User: The target is riboflavin kinase from Lachnospiraceae.

Target sequence: MQNSEKKHPLYTLSGRIVHGRGIGKKAGMPTANLEITKDMVIPKLGVYASEVKLGGSKYTGVTNVGLRPTVDSDKDITIETYILNFDGDIYEETIELELFVLLRRQQKFEDMTMLLEQLRKDCDKAKKYFGV

Starting minibinder: QYEFDQFEEFGGLAITFSDEQQEELIRVVRRAEKAGDQDAAMDAFFEFAEKHRKKGYVIRARV

Here is the predicted structure of the unmutated complex.
Amino acid sequence: MQNSEKKHPLYTLSGRIVHGRGIGKKAGMPTANLEITKDMVIPKLGVYASEVKLGGSKYTGVTNVGLRPTVDSDKDITIETYILNFDGDIYEETIELELFVLLRRQQKFEDMTMLLEQLRKDCDKAKKYFGV
Amino acid sequence: QYEFDQFEEFGGLAITFSDEQQEELIRVVRRAEKAGDQDAAMDAFFEFAEKHRKKGYVIRARV
């Protein structure tokens, strides 16, 4: 019966993707900014399994809701999403980002291996959650 | 000792690789960490990323 039930997201964000500020291409990861709606509910901090609806397709994602050290006192929370197995262009698209389940809280890692191992676990859990 | 947030440049880039490539990436980084230090691990990471060249995006919203 579990496969016949539609899952519901904890949070939904939608908006238009625009180019990020001046970072350009670094070692392969340009920033895309989501212009969010004014009535968005701010998600609790943590790492989520997520879905990105883009161009009539759905993609599995992993989303980090975290705090940034910044001089801007108005907004300290960032929502950063990475799309698994995506090789397209997202600029000027309208997307819907749905956060479905909290996988874990944010962590600090002793070394890079531990970080990478945890990120792989996050991806595996997200794929399993969505059946992909 | 590193203080990584999982979605900095490293996390986003690593997630774009296939499951097989992520396993290989971890092996390469672990080997570099044991043979050297965290700087060696970081060098190995970016060498792997350059060799396998991936596209991807960090979709960011500030609230």

Reply: All structures here are models, and every effect on binding is predicted from them rather than measured.

User: What happens with leucine in place of binder Glu9 and phenylalanine in place of Ile59?

Reply: Glu9 grazes target Lys26 and Ala27, while Ile59, on the binder's strand, rests against target Ile83, Ile90 and Ile95. The design scores far below the start, which remains the incumbent. Leu9 reaches target Met112 and Leu115, and Phe59 meets additional hydrophobic residues, but binder Ile15 loses target Leu84 and Cys123. Accommodating the new side chains may disturb packing elsewhere.

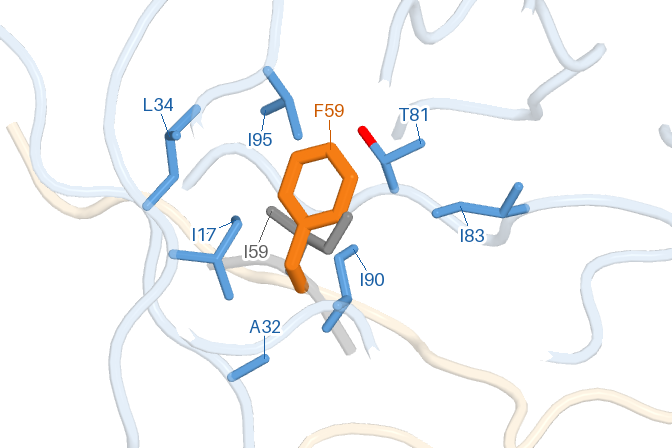
Phenylalanine (orange) in place of Ile59 (gray), with target residues including Ile83, Ile90 and Ile95 (blue). The close-ups each come from a single predicted structure, whose polar contacts are dashed; the description keeps to bonds found in a majority of the models.

User: And threonine in place of Ile59, alone?

Reply: Besides its hydrophobic contacts, Ile59 pairs its backbone with target Thr81. This substitution is expected to hurt greatly. The binder shifts, the pairing disappears, and Thr59 only brushes target Pro30. A smaller, polar side chain probably cannot anchor the strand among the target's isoleucines.

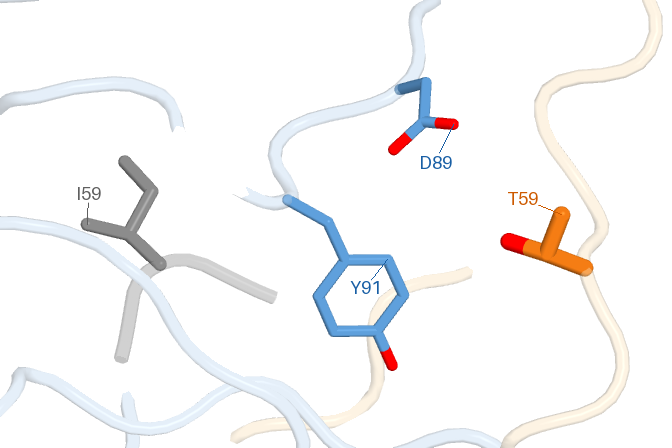
Threonine in place of Ile59, with the old binder overlaid on the new pose beside target Asp89 and Tyr91.

User: What about tyrosine in place of Arg30 and proline in place of Glu33?

Reply: On the binder's second helix, Arg30 forms a salt bridge with target Glu117, and Glu33 hydrogen-bonds to target Met112 and Thr113. The pair is predicted to be very harmful. No reliable binding arrangement emerges. Proline may distort the helix, and losing the bridge could also matter.

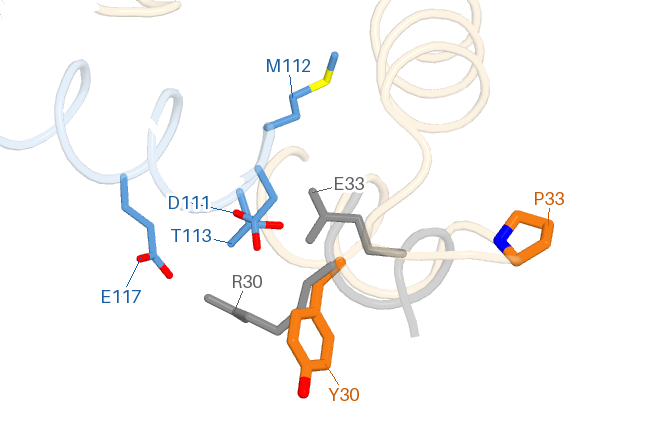
Tyrosine in place of Arg30 and proline in place of Glu33, overlaid on the earlier pose near target Thr113 and Glu117.

User: Isoleucine in place of Phe7 and aspartate in place of Phe45?

Reply: Phe7, in a loop, touches target Val47, Val62, Asn64 and Tyr82. Phe45, on the third helix, covers target Met112 and Leu116. This design falls far below the incumbent, and the binder cannot be placed with confidence. A charge facing that hydrophobic patch is a plausible cause, though either lost ring could contribute.

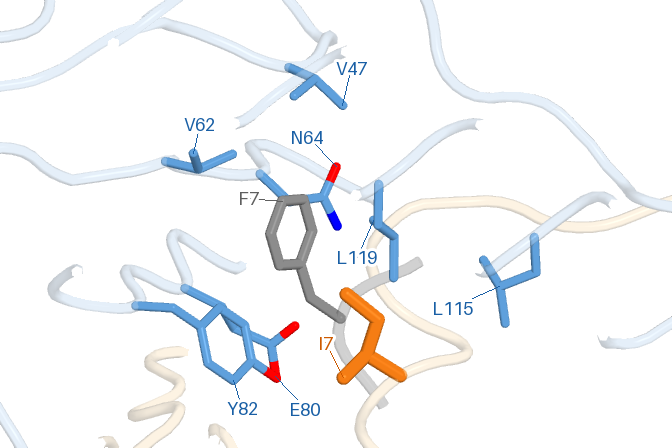
Isoleucine in place of Phe7, overlaid on the earlier pose near target Val47, Val62 and Tyr82.

User: Lysine in place of Glu3 and leucine in place of Glu33?

Reply: Loop residue Glu3 makes a salt bridge with target Lys108, and Glu33 makes its hydrogen bonds close to the like-charged target Asp111. Changing both is predicted to be harmless, without displacing the incumbent. Lys3 gains backbone pairing with target Phe109 and touches Glu110, while Leu33 still contacts target Asp111. New contacts and reduced repulsion may offset the lost bonds.

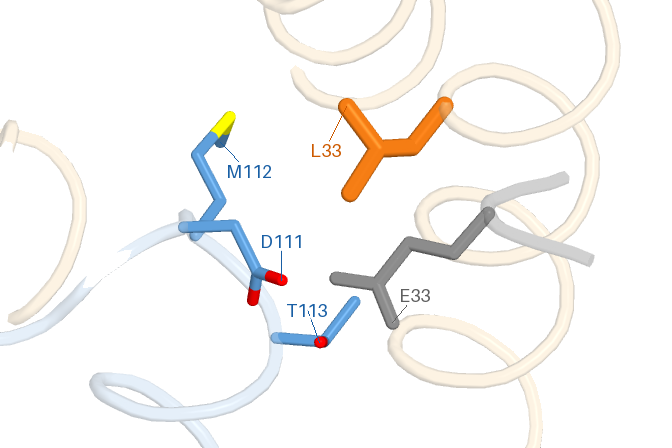
Leucine in place of Glu33, with target Asp111, Met112 and Thr113.

User: How about tyrosine in place of Phe7 and phenylalanine in place of Ala14?

Reply: Phe7 sits against target Val62 and Tyr82, while Ala14, on the first helix, scarcely reaches target Leu116. The pair is expected to help, and this design becomes the incumbent. Tyr7 hydrogen-bonds to target Arg104 and Asp122, and Phe14 lies against target Leu116, Leu119 and Arg120. The gain could come from the hydroxyl, fuller coverage of the target helix, or both.

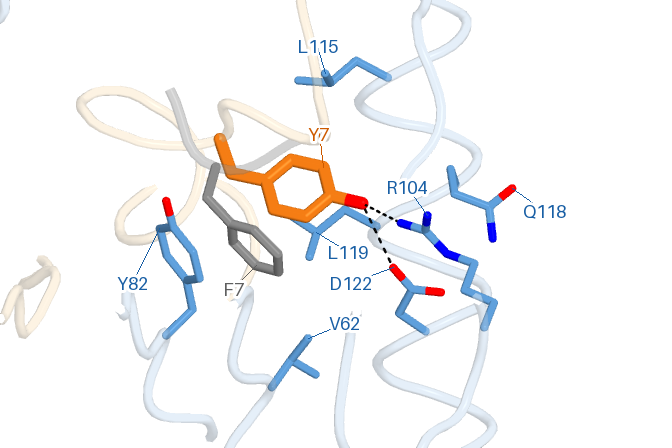
Tyrosine in place of Phe7, with target Tyr82, Arg104 and Asp122.

User: Glutamate in place of Asp19 and asparagine in place of Phe45?

Reply: In the incumbent, Asp19 on the second helix only skims target Arg120, whereas Phe45 presses on target Met112 and Leu116. The design scores below it. Glu19 remains marginal, and Asn45 keeps just a faint contact with target Leu116. As with aspartate at this position, lost hydrophobic cover is the likely problem.

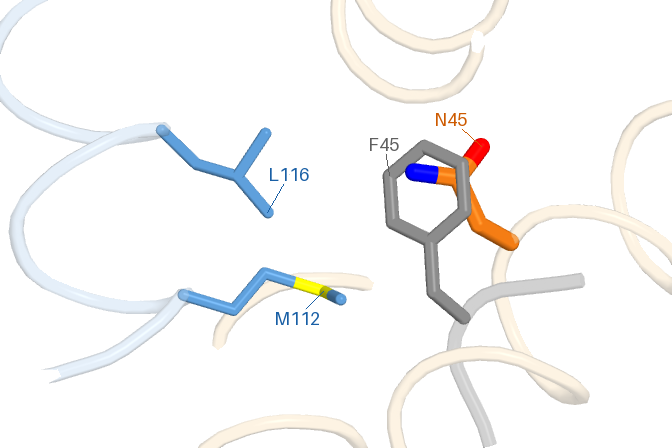
Asparagine in place of Phe45, with target Met112 and Leu116.

User: Phenylalanine in place of Tyr2?

Reply: Tyr2, in the opening loop, pairs its backbone with target Phe109 and touches Asp111 and Met112. The substitution is predicted to be harmless but no improvement, so tyrosine stays. Phe2 only grazes target Phe109 and Glu110, suggesting that the lost contacts contribute little.

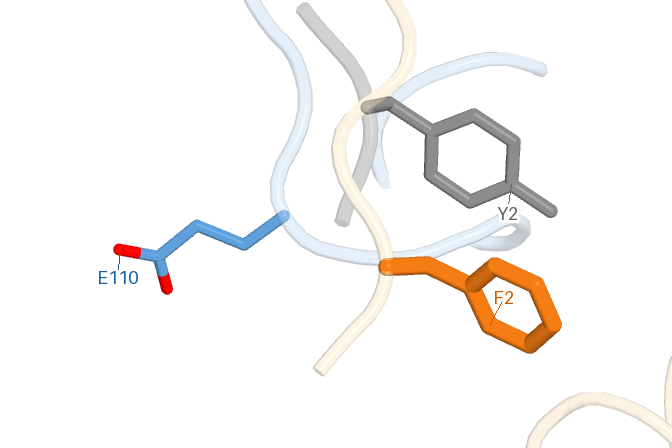
Phenylalanine in place of Tyr2, with the old binder overlaid on the new pose beside target Glu110.

User: Histidine in place of Gln6 and aspartate in place of Glu9?

Reply: Loop residue Gln6 lightly touches target Arg68 and Leu115, and Glu9, on the first helix, brushes target Met29. The design scores about level with the incumbent and is not kept. Both replacements also make only glancing contacts, which probably explains the indifference.

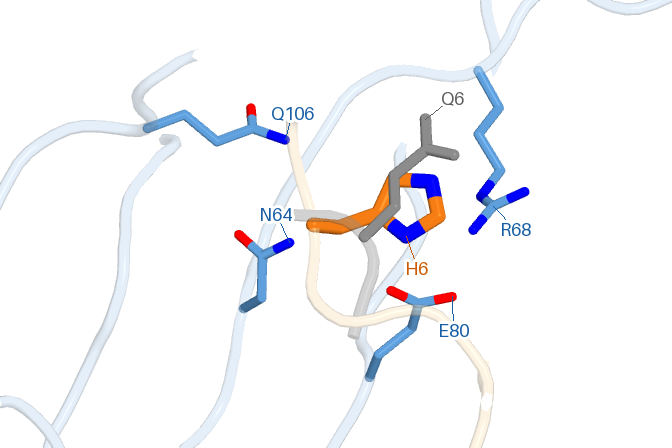
Histidine in place of Gln6, with target Asn64, Arg68, Glu80 and Gln106.

User: What about leucine in place of Lys55 and glutamate in place of Arg62?

Reply: Lys55, in the loop before the strand, hardly meets target Phe86. Arg62, on the strand, skims target Ile77 and Thr78. The pair is expected neither to help nor to hurt, so the incumbent stands. Leu55 stays peripheral, and Glu62 approaches the like-charged target Asp76. Water may soften that repulsion.

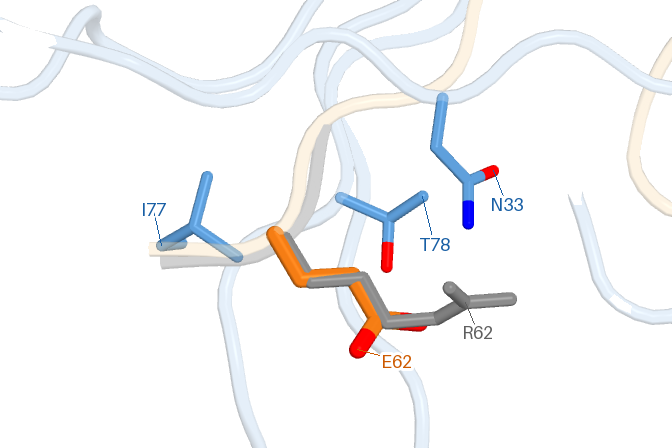
Glutamate in place of Arg62, with target Asn33, Ile77 and Thr78.

User: Methionine in place of Val63?

Reply: Val63 ends the strand against target Met40, Ile42 and Ile77. Methionine is predicted to be harmless, with no advantage, and valine stays. Met63 keeps the backbone pairing with target Ile77 and reaches Ile36 and Ile79, apparently exchanging one adequate hydrophobic fit for another.

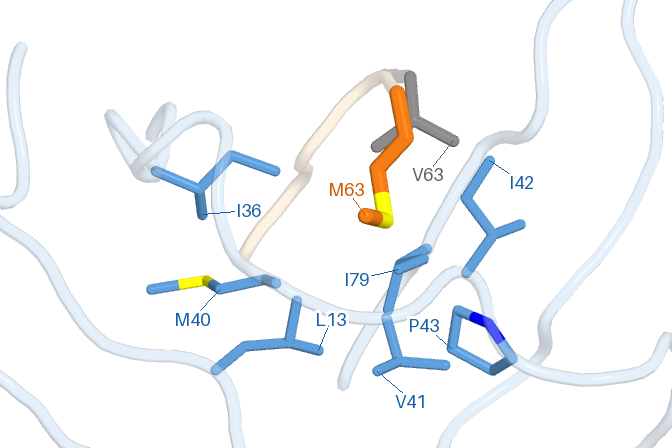
Methionine in place of Val63, with target Ile36, Met40, Ile42 and Ile79.

User: Aspartate in place of Gln22 and glutamine in place of Ile26?

Reply: From the second helix, Gln22 hydrogen-bonds to target Arg120, and Ile26 nestles against target Leu116, Glu117 and Arg120. These substitutions are expected to hurt badly. There is no dependable model of the new contacts. Losing hydrophobic packing between the helices is a reasonable guess, but the two effects cannot be separated.

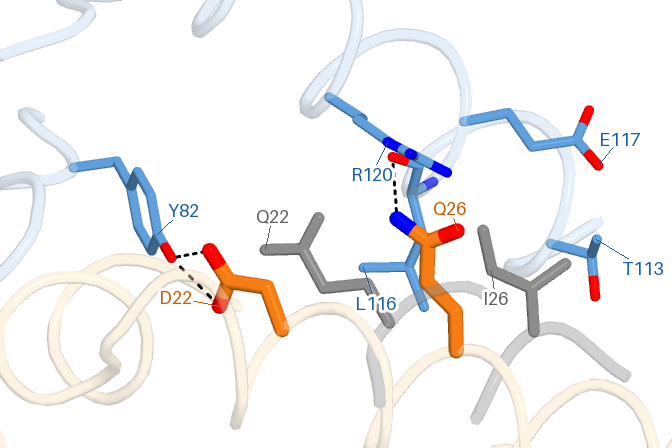
Aspartate in place of Gln22 and glutamine in place of Ile26, with target Leu116, Glu117 and Arg120.

User: Glutamate in place of Arg30 and tyrosine in place of Ala41?

Reply: Arg30 bridges to target Glu117, and Ala41, on the third helix, just reaches target Met112. The design scores far below the incumbent, again without a trustworthy placement. Glu30 could repel target Glu117, while tyrosine may not fit where alanine sits.

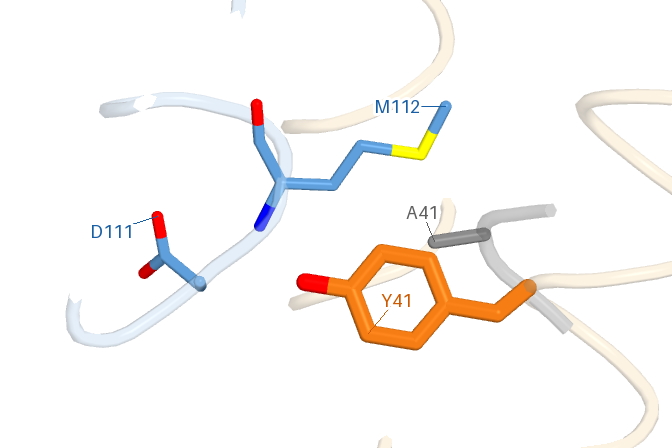
Tyrosine in place of Ala41, overlaid on the earlier pose near target Asp111 and Met112.

User: Glutamate in place of Asp5 and serine in place of Thr16?

Reply: Loop residue Asp5 forms a salt bridge with target Arg104, hydrogen-bonds to Asn64 and Gln107, and touches Phe109. Thr16, on the first helix, grazes target Phe86. The pair is predicted to be helpful, and both substitutions carry forward. Glu5 now rests on target Lys108, and Ser16 makes only light contacts. Elsewhere, binder Tyr7 gains target Val47 and Asn64, and binder Ile15 trades target Ile83 and Leu119 for Val62. With Asp5's bonds gone, the contacts do not clearly explain the gain.

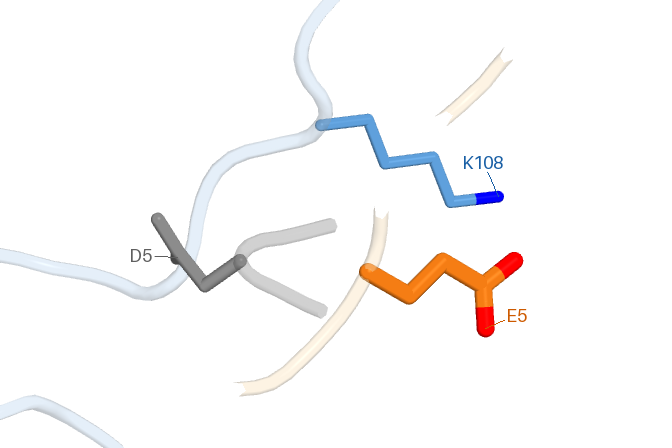
Glutamate in place of Asp5, with the old binder overlaid on the new pose beside target Lys108.

User: How about arginine in place of Glu9 and leucine in place of Arg60?

Reply: Glu9 skirts the target loop around Lys25. Arg60 pairs its backbone with target Ala32 and Leu34 and leans on Glu80. Together the substitutions are predicted to be harmful. Arg9 only brushes target Met29, while Leu60 keeps the pairing but contacts target Thr78 instead of Glu80. Less favorable charge matching at either site may be responsible.

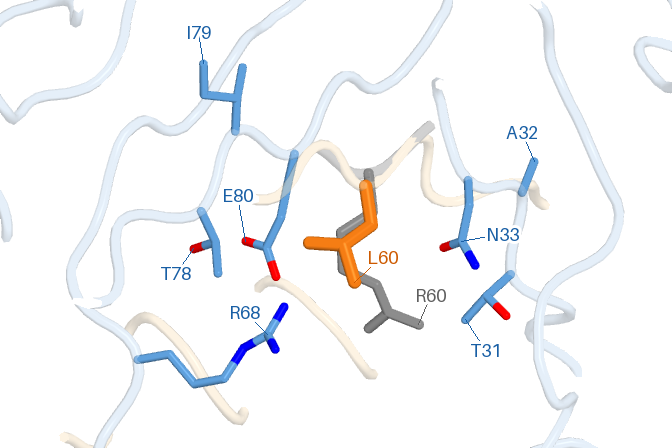
Leucine in place of Arg60, with target Ala32, Thr78 and Glu80.

User: Phenylalanine in place of Ile15?

Reply: Ile15, on the first helix, sits among target Val62, Tyr82, Leu84 and Cys123, pairing its backbone with Asn85. This design scores above the incumbent and replaces it. Phe15 keeps those contacts and adds target Leu119, so the larger ring probably fills the hydrophobic pocket better.

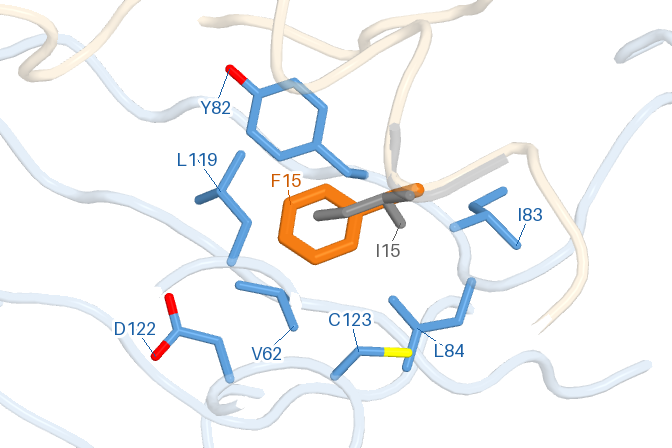
Phenylalanine in place of Ile15, with target Val62, Tyr82, Leu84, Leu119 and Cys123.

User: Phenylalanine in place of both Gln6 and Tyr7?

Reply: In the incumbent, Gln6 lightly touches the target around Asn64 and Arg68, and Tyr7 now only grazes target Tyr82 and Leu115. The pair is expected to hurt and is dropped. Yet Phe6 meets target Leu115, and Phe7 settles against target Asn64, Tyr82 and Leu119, so the contacts offer no clear explanation. This loop may benefit from some polarity.

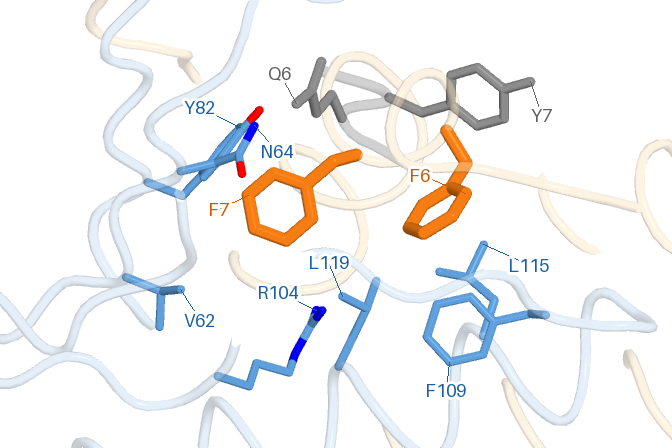
Phenylalanine in place of Gln6 and Tyr7, with target Asn64, Tyr82, Leu115 and Leu119.

User: Which design is best overall?

Reply: The one carrying Glu5, Tyr7, Phe14, Phe15 and Ser16. It scores far above the start and has a confidently predicted interface.

Its sequence: QYEFEQYEEFGGLFFSFSDEQQEELIRVVRRAEKAGDQDAAMDAFFEFAEKHRKKGYVIRARV

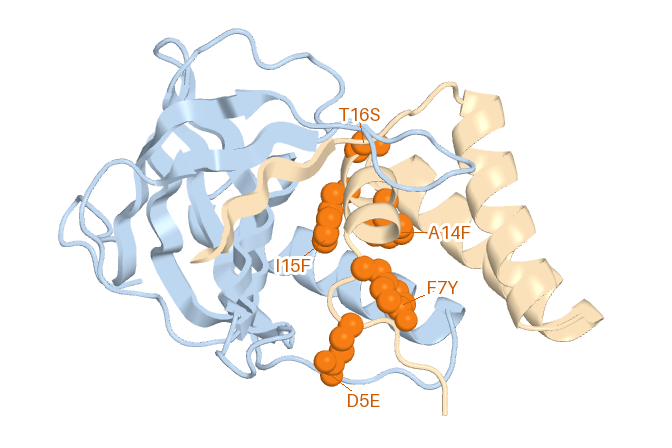
The whole complex, with the target pale blue, the binder pale orange and side chains that differ from the start as orange spheres.

User: What does this target want from a binder?

Reply: The predictions favor hydrophobic coverage of the target helix bearing Met112, Leu116 and Leu119, supplied by binder Phe14, Ile26 and Phe45. They also favor phenylalanine at binder position 15, in the pocket beside target Tyr82, the only gain traced to a single substitution. Tyr7 with Phe14, and Glu5 with Ser16, are supported only as pairs.

The other modelled anchor is the binder's strand, which pairs with the target backbone, favors isoleucine at position 59 and accepts valine or methionine at 63. Binder Arg30 and Arg60, near target Glu117 and Glu80, appear worth keeping, whereas binder positions 2, 3, 55 and 62 tolerate the changes tried.

The predictions argue against threonine at binder position 59. Less directly, through paired substitutions, they disfavor polar residues at 26 and 45, proline at 33, bulky rings at 41 and 59, and phenylalanine at both 6 and 7.